Minibinder design against a Gemmataceae PRC-barrel domain-containing protein

A proline in a loop marked the site on the target, a PRC-barrel domain-containing protein from Gemmataceae. Valine and isoleucine preceded it, and a nearby helix offered both aromatic and charged side chains.

Target sequence: MTSTILRAGALTALLFGTSVASAQPPAPSAAHDHNHYRAKQVIGTKILIAGDTTVGTVDDLVFDDAGNLEYLIVENGGKLFTVPFEAAKFNVEKKMAVLSLTAEQYKVIPTYTATTYPSFYTPTYRTETYKYYGVTPRELRRPGPPVIVRP

Starting binder sequence: MTLEEVLKEFSPKQQRRIRKVYSQLDDDNKERALFGFRYYARNGLKLKDYARFMFRNGGDDSIVLDQ

Predicted complex (target, then binder):
Amino acid sequence: MTSTILRAGALTALLFGTSVASAQPPAPSAAHDHNHYRAKQVIGTKILIAGDTTVGTVDDLVFDDAGNLEYLIVENGGKLFTVPFEAAKFNVEKKMAVLSLTAEQYKVIPTYTATTYPSFYTPTYRTETYKYYGVTPRELRRPGPPVIVRP
Amino acid sequence: MTLEEVLKEFSPKQQRRIRKVYSQLDDDNKERALFGFRYYARNGLKLKDYARFMFRNGGDDSIVLDQ
């Protein structure tokens, strides 16, 4: 098995709306728009970790200058901590999100207050925060993909 | 658990640096740092990455612990 990169081709097929035609119809909860969220649907969301332990509620959102929702700011007991948006698996209907963290991993996350926000925009902060949650820093979202017109 | 219990897992040089970092944290982060230094050490992670994460901006890593 030289390469298991067959999925790269499948990924391309998905981008072309896949000839498999699995693109649209299976969404049973059409009320969910998985590509759009209102801030009010995210703020106030209960954050859980492994074992259904609640670790706080989303207090605020941090966007980068390309408009990506990059971080959640989660409040617990008057303290704040940072969660990469991609580290949370949201259930908007239940107003809950789950982190893939154990209690021990949660216990080591630094906290701050509204008067001591970290410098969210620095690459160093981003790298260390993503590493801590075990999330690979995602490719930054560019301003929309170019529209490619085929001759 | 206590700072002294955590420090047993570190070299004397690391202990001095950990004490310096620890002394600069507020009370909440002092408690979290005890778990964090131990967690990073036990999982083969670089302590300097944790020290950087503990300070409020990643740009102030002057107290970065060596691995």

The binder had 67 residues, so every higher residue number below belongs to the target. From binder helix 3, Asp28 formed a salt bridge with Lys79, Asn29 hydrogen-bonded to Thr111, and Arg32 to the backbone of Tyr106 and Ile109. From helix 4, Tyr50 lay against Val108, while Phe53 and Met54 met the proline, Pro110. All structures and outcomes here were predicted by computation, and none was measured.

1. Status of Asp28→Lys with Tyr40→Ala: predicted affinity diminished versus the starting design. In helix 3, Asp28 had paired with target Lys79, and Tyr40 had rested on Tyr132. Charge repulsion or the missing ring could have been responsible, but the variant could not be placed reliably on the target.

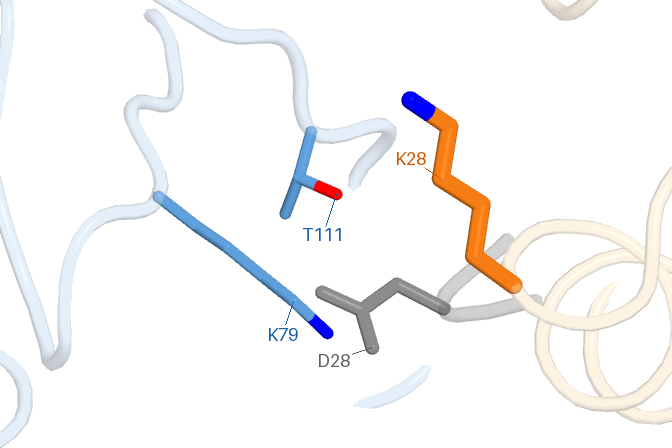
Asp28→Lys near target Lys79 and Thr111, with the old side chain in gray, the new one in orange and target residues in blue. Only one of the repeated predictions is pictured each time, with dashes for its possible hydrogen bonds; the text goes by what most predictions agree on, which may be fewer bonds.

2. Outcome of Arg32→Tyr, Tyr50→Val and Met54→Phe: the modelled complex was destabilized. Arg32 and Tyr50 had both hydrogen-bonded to the target backbone, and Met54 had covered Pro110. No dependable binding arrangement emerged, and the three effects could not be separated.

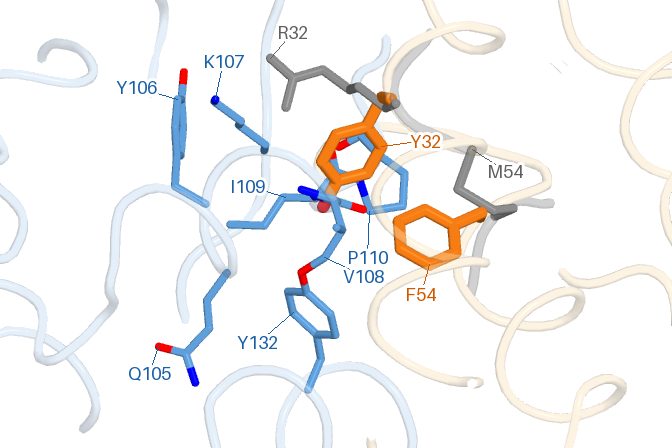
Arg32→Tyr and Met54→Phe laid onto the earlier pose, with target residues Gln105 to Pro110 and Tyr132.

3. The Arg32→Tyr variant's predicted affinity for the target decreased. Arginine had reached from helix 3 to the backbone of Tyr106 and Ile109 while leaning on Thr111. The variant's placement was uncertain, but a rigid ring with one hydroxyl probably could not replace arginine's several hydrogen-bond donors.

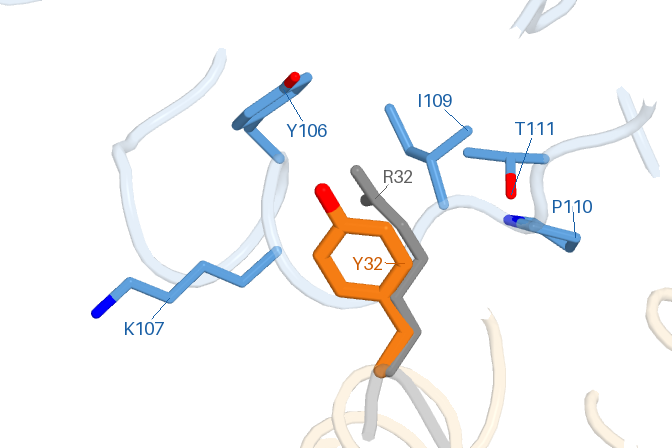
Arg32→Tyr laid onto the earlier pose, beside target Tyr106, Ile109 and Thr111.

4. Status of Asn29→Gln, Asp49→Tyr and Phe53→Leu: computed affinity diminished. Asn29 had bonded to target Thr111, Asp49 had paired with Lys131, and Phe53 had spanned Ile109, Pro110, Thr129 and Tyr132. Disturbing any of these might have mattered, and the model left the new contacts unresolved.

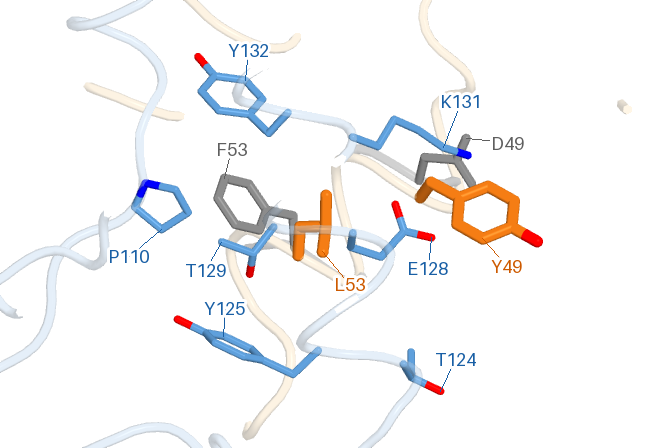
Phe53→Leu and Asp49→Tyr laid onto the earlier pose, near target Pro110, Glu128, Lys131 and Tyr132.

5. Outcome of Arg56→Ala: the predicted complex was greatly stabilized. In the loop after helix 4, arginine had only grazed target Pro118 and Ser119, whereas alanine sat against Tyr125 and Glu128. The small side chain probably allowed a closer fit to that helix. Binder Asp49 also escaped the like charge of Glu128, though Tyr40 lost its packing against Tyr132. This became the working design.

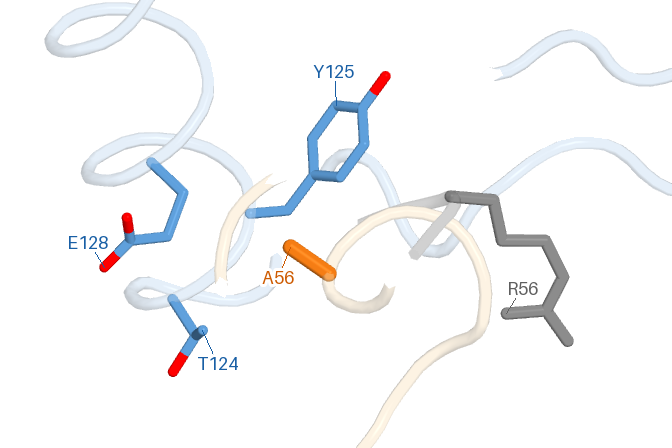
Arg56→Ala near target Thr124, Tyr125 and Glu128, with the old binder laid onto the new pose.

6. The Leu45→Lys variant's predicted affinity increased sharply. Neither residue at this loop position held a lasting contact with the target. Binder Arg32 picked up a hydrogen bond to the Ile109 backbone, one also seen in the starting model, but the contacts did not show how Lys45 helped. The change was carried forward.

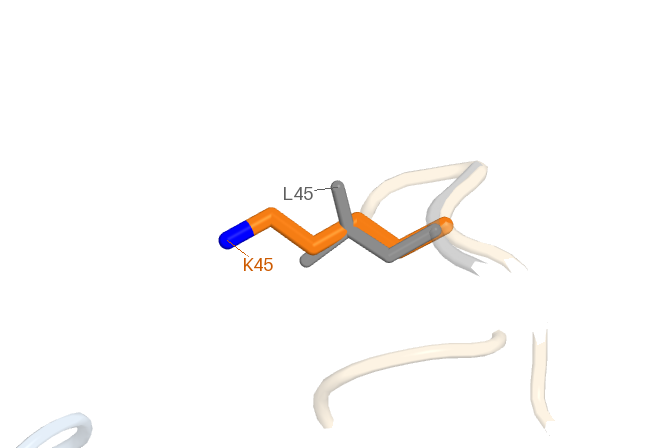
Leu45→Lys, with no target residue close enough to draw.

7. Status of Tyr40→Leu, Phe53→Ile and Met54→Val: expected affinity fell far below that of the working design. Tyr40 had only brushed target Tyr132, but Phe53 and Met54 had both pressed against Pro110. Shorter, β-branched residues may have underfilled that surface or weakened helix 4, although no trustworthy pose was available to check.

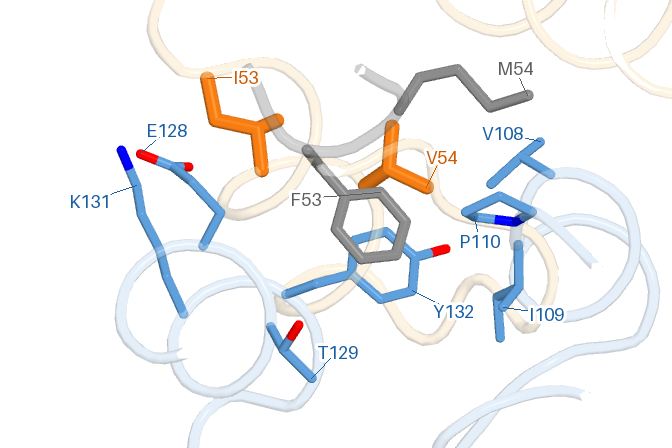
Phe53→Ile and Met54→Val laid onto the earlier pose, near target Ile109, Pro110, Thr129 and Tyr132.

8. Outcome of Ser11→Asn: the modelled complex was strongly destabilized. This loop position had no steady target partner before or after. Elsewhere, salt bridges from binder Asp26 to Lys79 and Arg42 to Glu104 disappeared, as did a like-charge approach between Arg52 and Lys131, suggesting an indirect shift in how the binder sat.

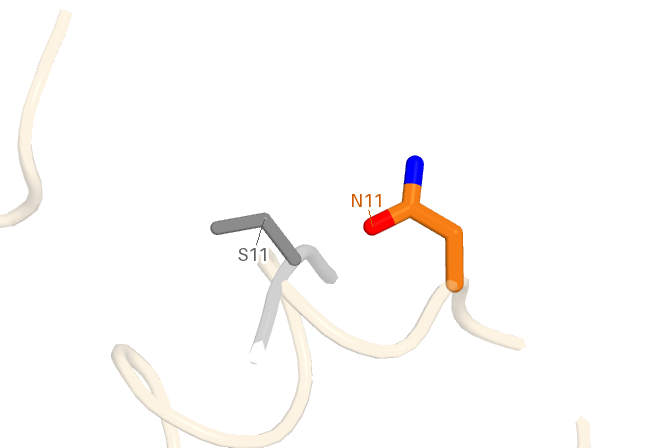
Ser11→Asn, with the old binder laid onto the new pose and no target residue within drawing range.

9. The Gly59→Asn variant's computed affinity decreased. The loop glycine had skimmed target Ser119 and Thr122, and asparagine added a hydrogen bond to Ser119. That gain did not explain the result, but losing glycine's backbone freedom may have outweighed it in this design.

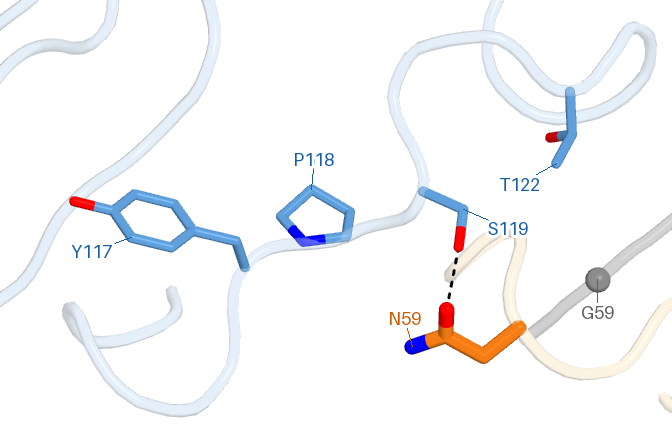
Gly59→Asn beside target Pro118, Ser119 and Thr122.

10. Status of Arg32→Met: predicted affinity diminished greatly. Arginine had been bonding to the backbone of target Lys107 and Ile109. Methionine lay along Lys107 through Pro110 without those bonds, and binder Arg42 lost its salt bridge to Glu104. Together with the tyrosine result, this suggested that packing could not substitute for arginine's polar tip.

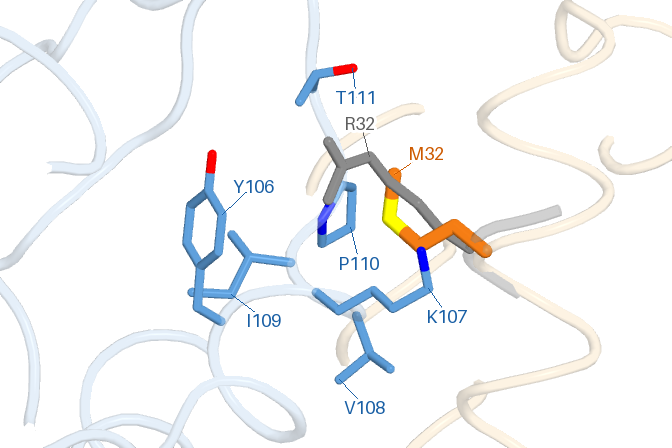
Arg32→Met alongside target residues Tyr106 to Thr111.

11. Outcome of Val21→Ile, Asp60→Tyr and Asp61→Phe: the computed complex was severely destabilized. Position 21 lay in helix 2 and the other two in the terminal loop. None consistently touched the target in either design, so the contacts left the loss unexplained.

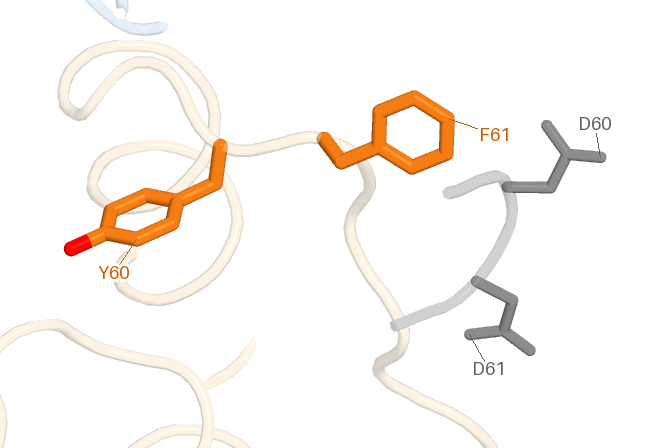
Asp60→Tyr and Asp61→Phe, with the old binder laid onto the new pose and no target residue near enough to show.

12. The Asn57→Gln variant's expected affinity decreased steeply. The loop asparagine had rested on target Pro118 and bonded to the Ser119 backbone. Glutamine, one methylene longer, instead touched Pro110 and bonded to Tyr125 and Thr129. Binder Arg32 lost contact with Thr111 and Arg42 its bridge to Glu104, so the new partners may have pulled the interface out of register.

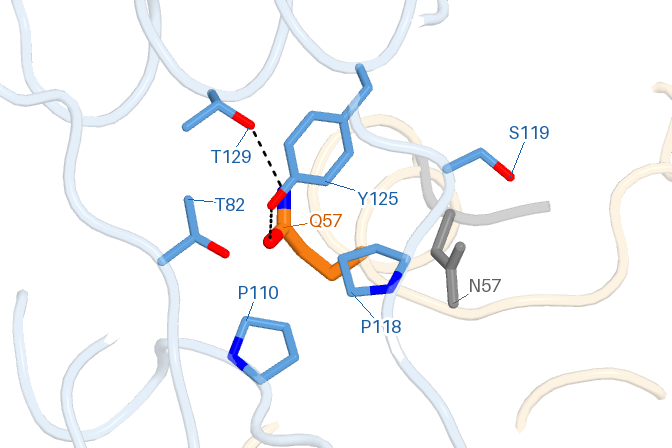
Asn57→Gln among target Pro110, Pro118, Ser119, Tyr125 and Thr129.

13. Status of Val21→Ala, Phe35→Glu and Gly59→Asn: predicted affinity improved over the working design. In helix 3, Phe35 had covered target Glu104, Lys107 and Val108, while glutamate kept only Val108. Ala21 and Asn59 made no steady contacts, and the salt bridges from binder Asp26 to Lys79 and Asp49 to Lys131 vanished. The contacts did not account for the gain. All three changes were kept, including Gly59→Asn, which had been unfavorable alone.

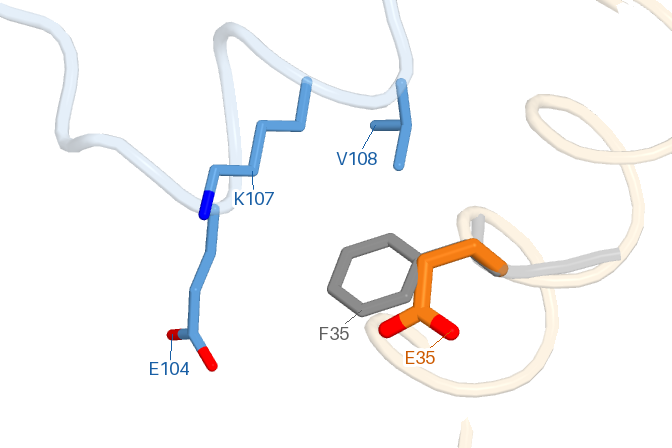
Phe35→Glu beside target Glu104, Lys107 and Val108.

14. Outcome of Phe53→Tyr with Ile63→Ser: the modelled complex was stabilized. The helix 4 ring stayed on target Pro110, Thr129 and Tyr132 and traded Ile109 for Glu128. Position 63 had no regular target partner, but in the same loop the Gly58 backbone gained a hydrogen bond to Ser119, and Asp61 settled against Thr122 and Pro123. Neither change could be credited alone, and both entered the working design.

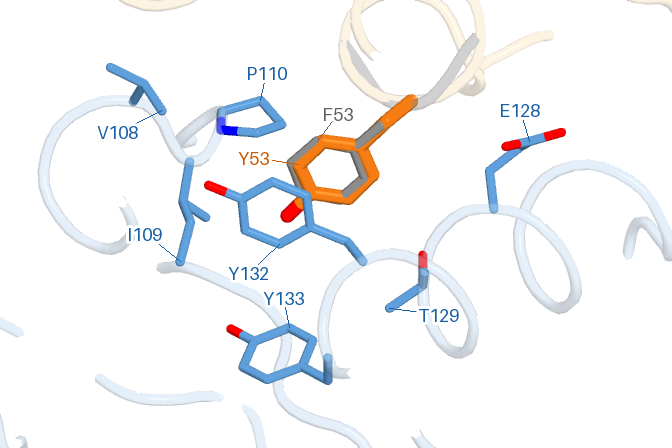
Phe53→Tyr among target Ile109, Pro110, Glu128, Thr129 and Tyr132.

15. With Arg42→Tyr and Ala56→Ser, the variant's predicted affinity was roughly maintained. Position 42 in helix 3 gave up its salt bridge with target Glu104, while serine preserved alanine's contacts with Tyr125 and Glu128. Unless the effects cancelled, that bridge was dispensable and either small residue suited position 56. Neither change was kept.

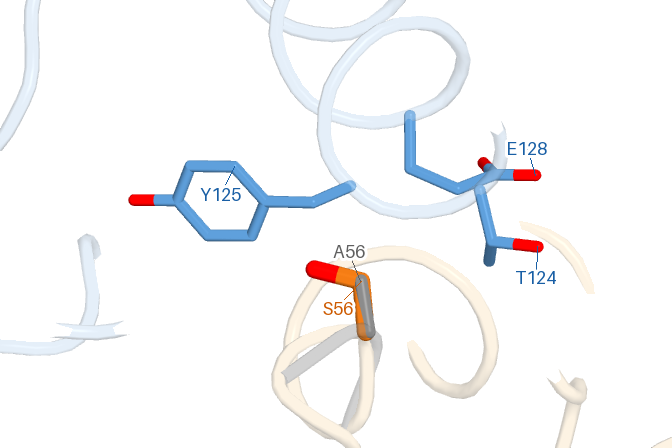
Ala56→Ser beside target Thr124, Tyr125 and Glu128.

16. Status of Tyr53→Phe with Asn59→Gly: computed affinity was essentially retained. Phenylalanine again met target Ile109 in place of Glu128, position 59 still only grazed Ser119, and binder Gly58 lost its hydrogen bond. The ring at 53 therefore seemed to matter more than its hydroxyl. The working design stayed as it was.

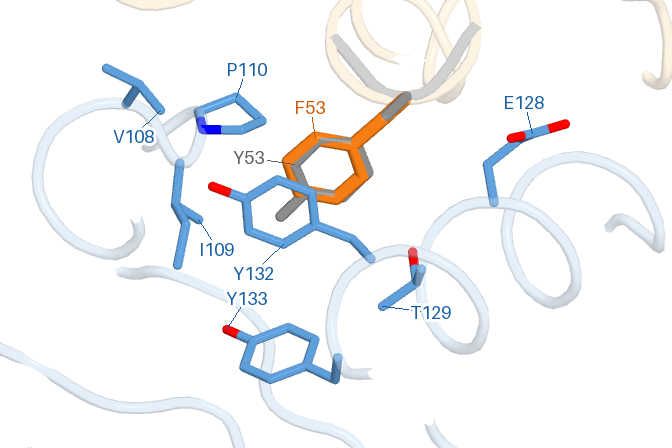
Tyr53→Phe among target Ile109, Pro110, Glu128 and Tyr132.

17. Outcome of Arg32→Tyr with Gly58→Leu: the predicted complex was heavily destabilized. Arg32 had held the backbone of target Lys107 and Ile109, and Gly58 had bonded to Ser119. The variant found no convincing placement. Losing arginine probably hurt again, and leucine may also have constrained the loop.

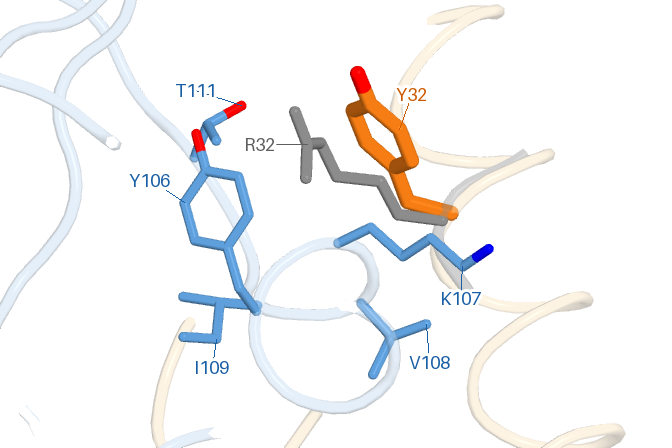
Arg32→Tyr laid onto the earlier pose, near target Lys107, Ile109 and Thr111.

18. The Asn29→Met variant's modelled affinity decreased greatly. In helix 3, a hydrogen bond to the target's Thr111 backbone gave way to packing against Pro110 and Thr111. Binder Arg32 gained contacts with Tyr106 and Lys107, and Arg52 no longer crowded Lys131, but these apparently did not make up for the lost bond.

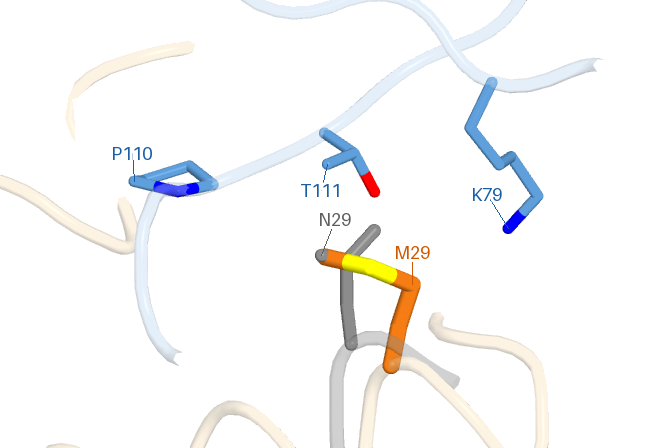
Asn29→Met near target Lys79, Pro110 and Thr111.

The best design was variant 14, with a confidently modelled interface and far better predicted binding than the start. It carried Val21→Ala, Phe35→Glu, Leu45→Lys, Phe53→Tyr, Arg56→Ala, Gly59→Asn and Ile63→Ser.

Final binder sequence: MTLEEVLKEFSPKQQRRIRKAYSQLDDDNKERALEGFRYYARNGKKLKDYARYMFANGNDDSSVLDQ

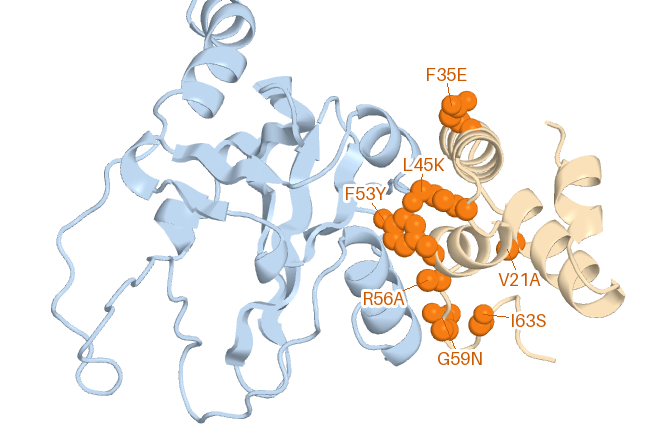
The whole final complex, with the target in pale blue, the binder in pale orange and side chains that differ from the start as orange spheres.

The predictions favored a binder that offered hydrogen bonds to the target backbone from Lys107 to Thr111, through Asn29 and Arg32, with Tyr50 bonding alongside. They favored phenylalanine or tyrosine at 53, spanning target Pro110 and Tyr132 with Met54 beside it, although positions 50, 53 and 54 were only changed in combinations. In the following loop, they preferred a small residue at 56 against Tyr125 and Glu128, and the short amide of Asn57 at Pro118 and Ser119. Away from direct contact, Lys45 and Ser11 were preferred for unclear reasons. The computed results argued against tyrosine or methionine at 32, methionine at 29, bulky arginine at 56 and the longer glutamine at 57, even where the replacement touched more of the target.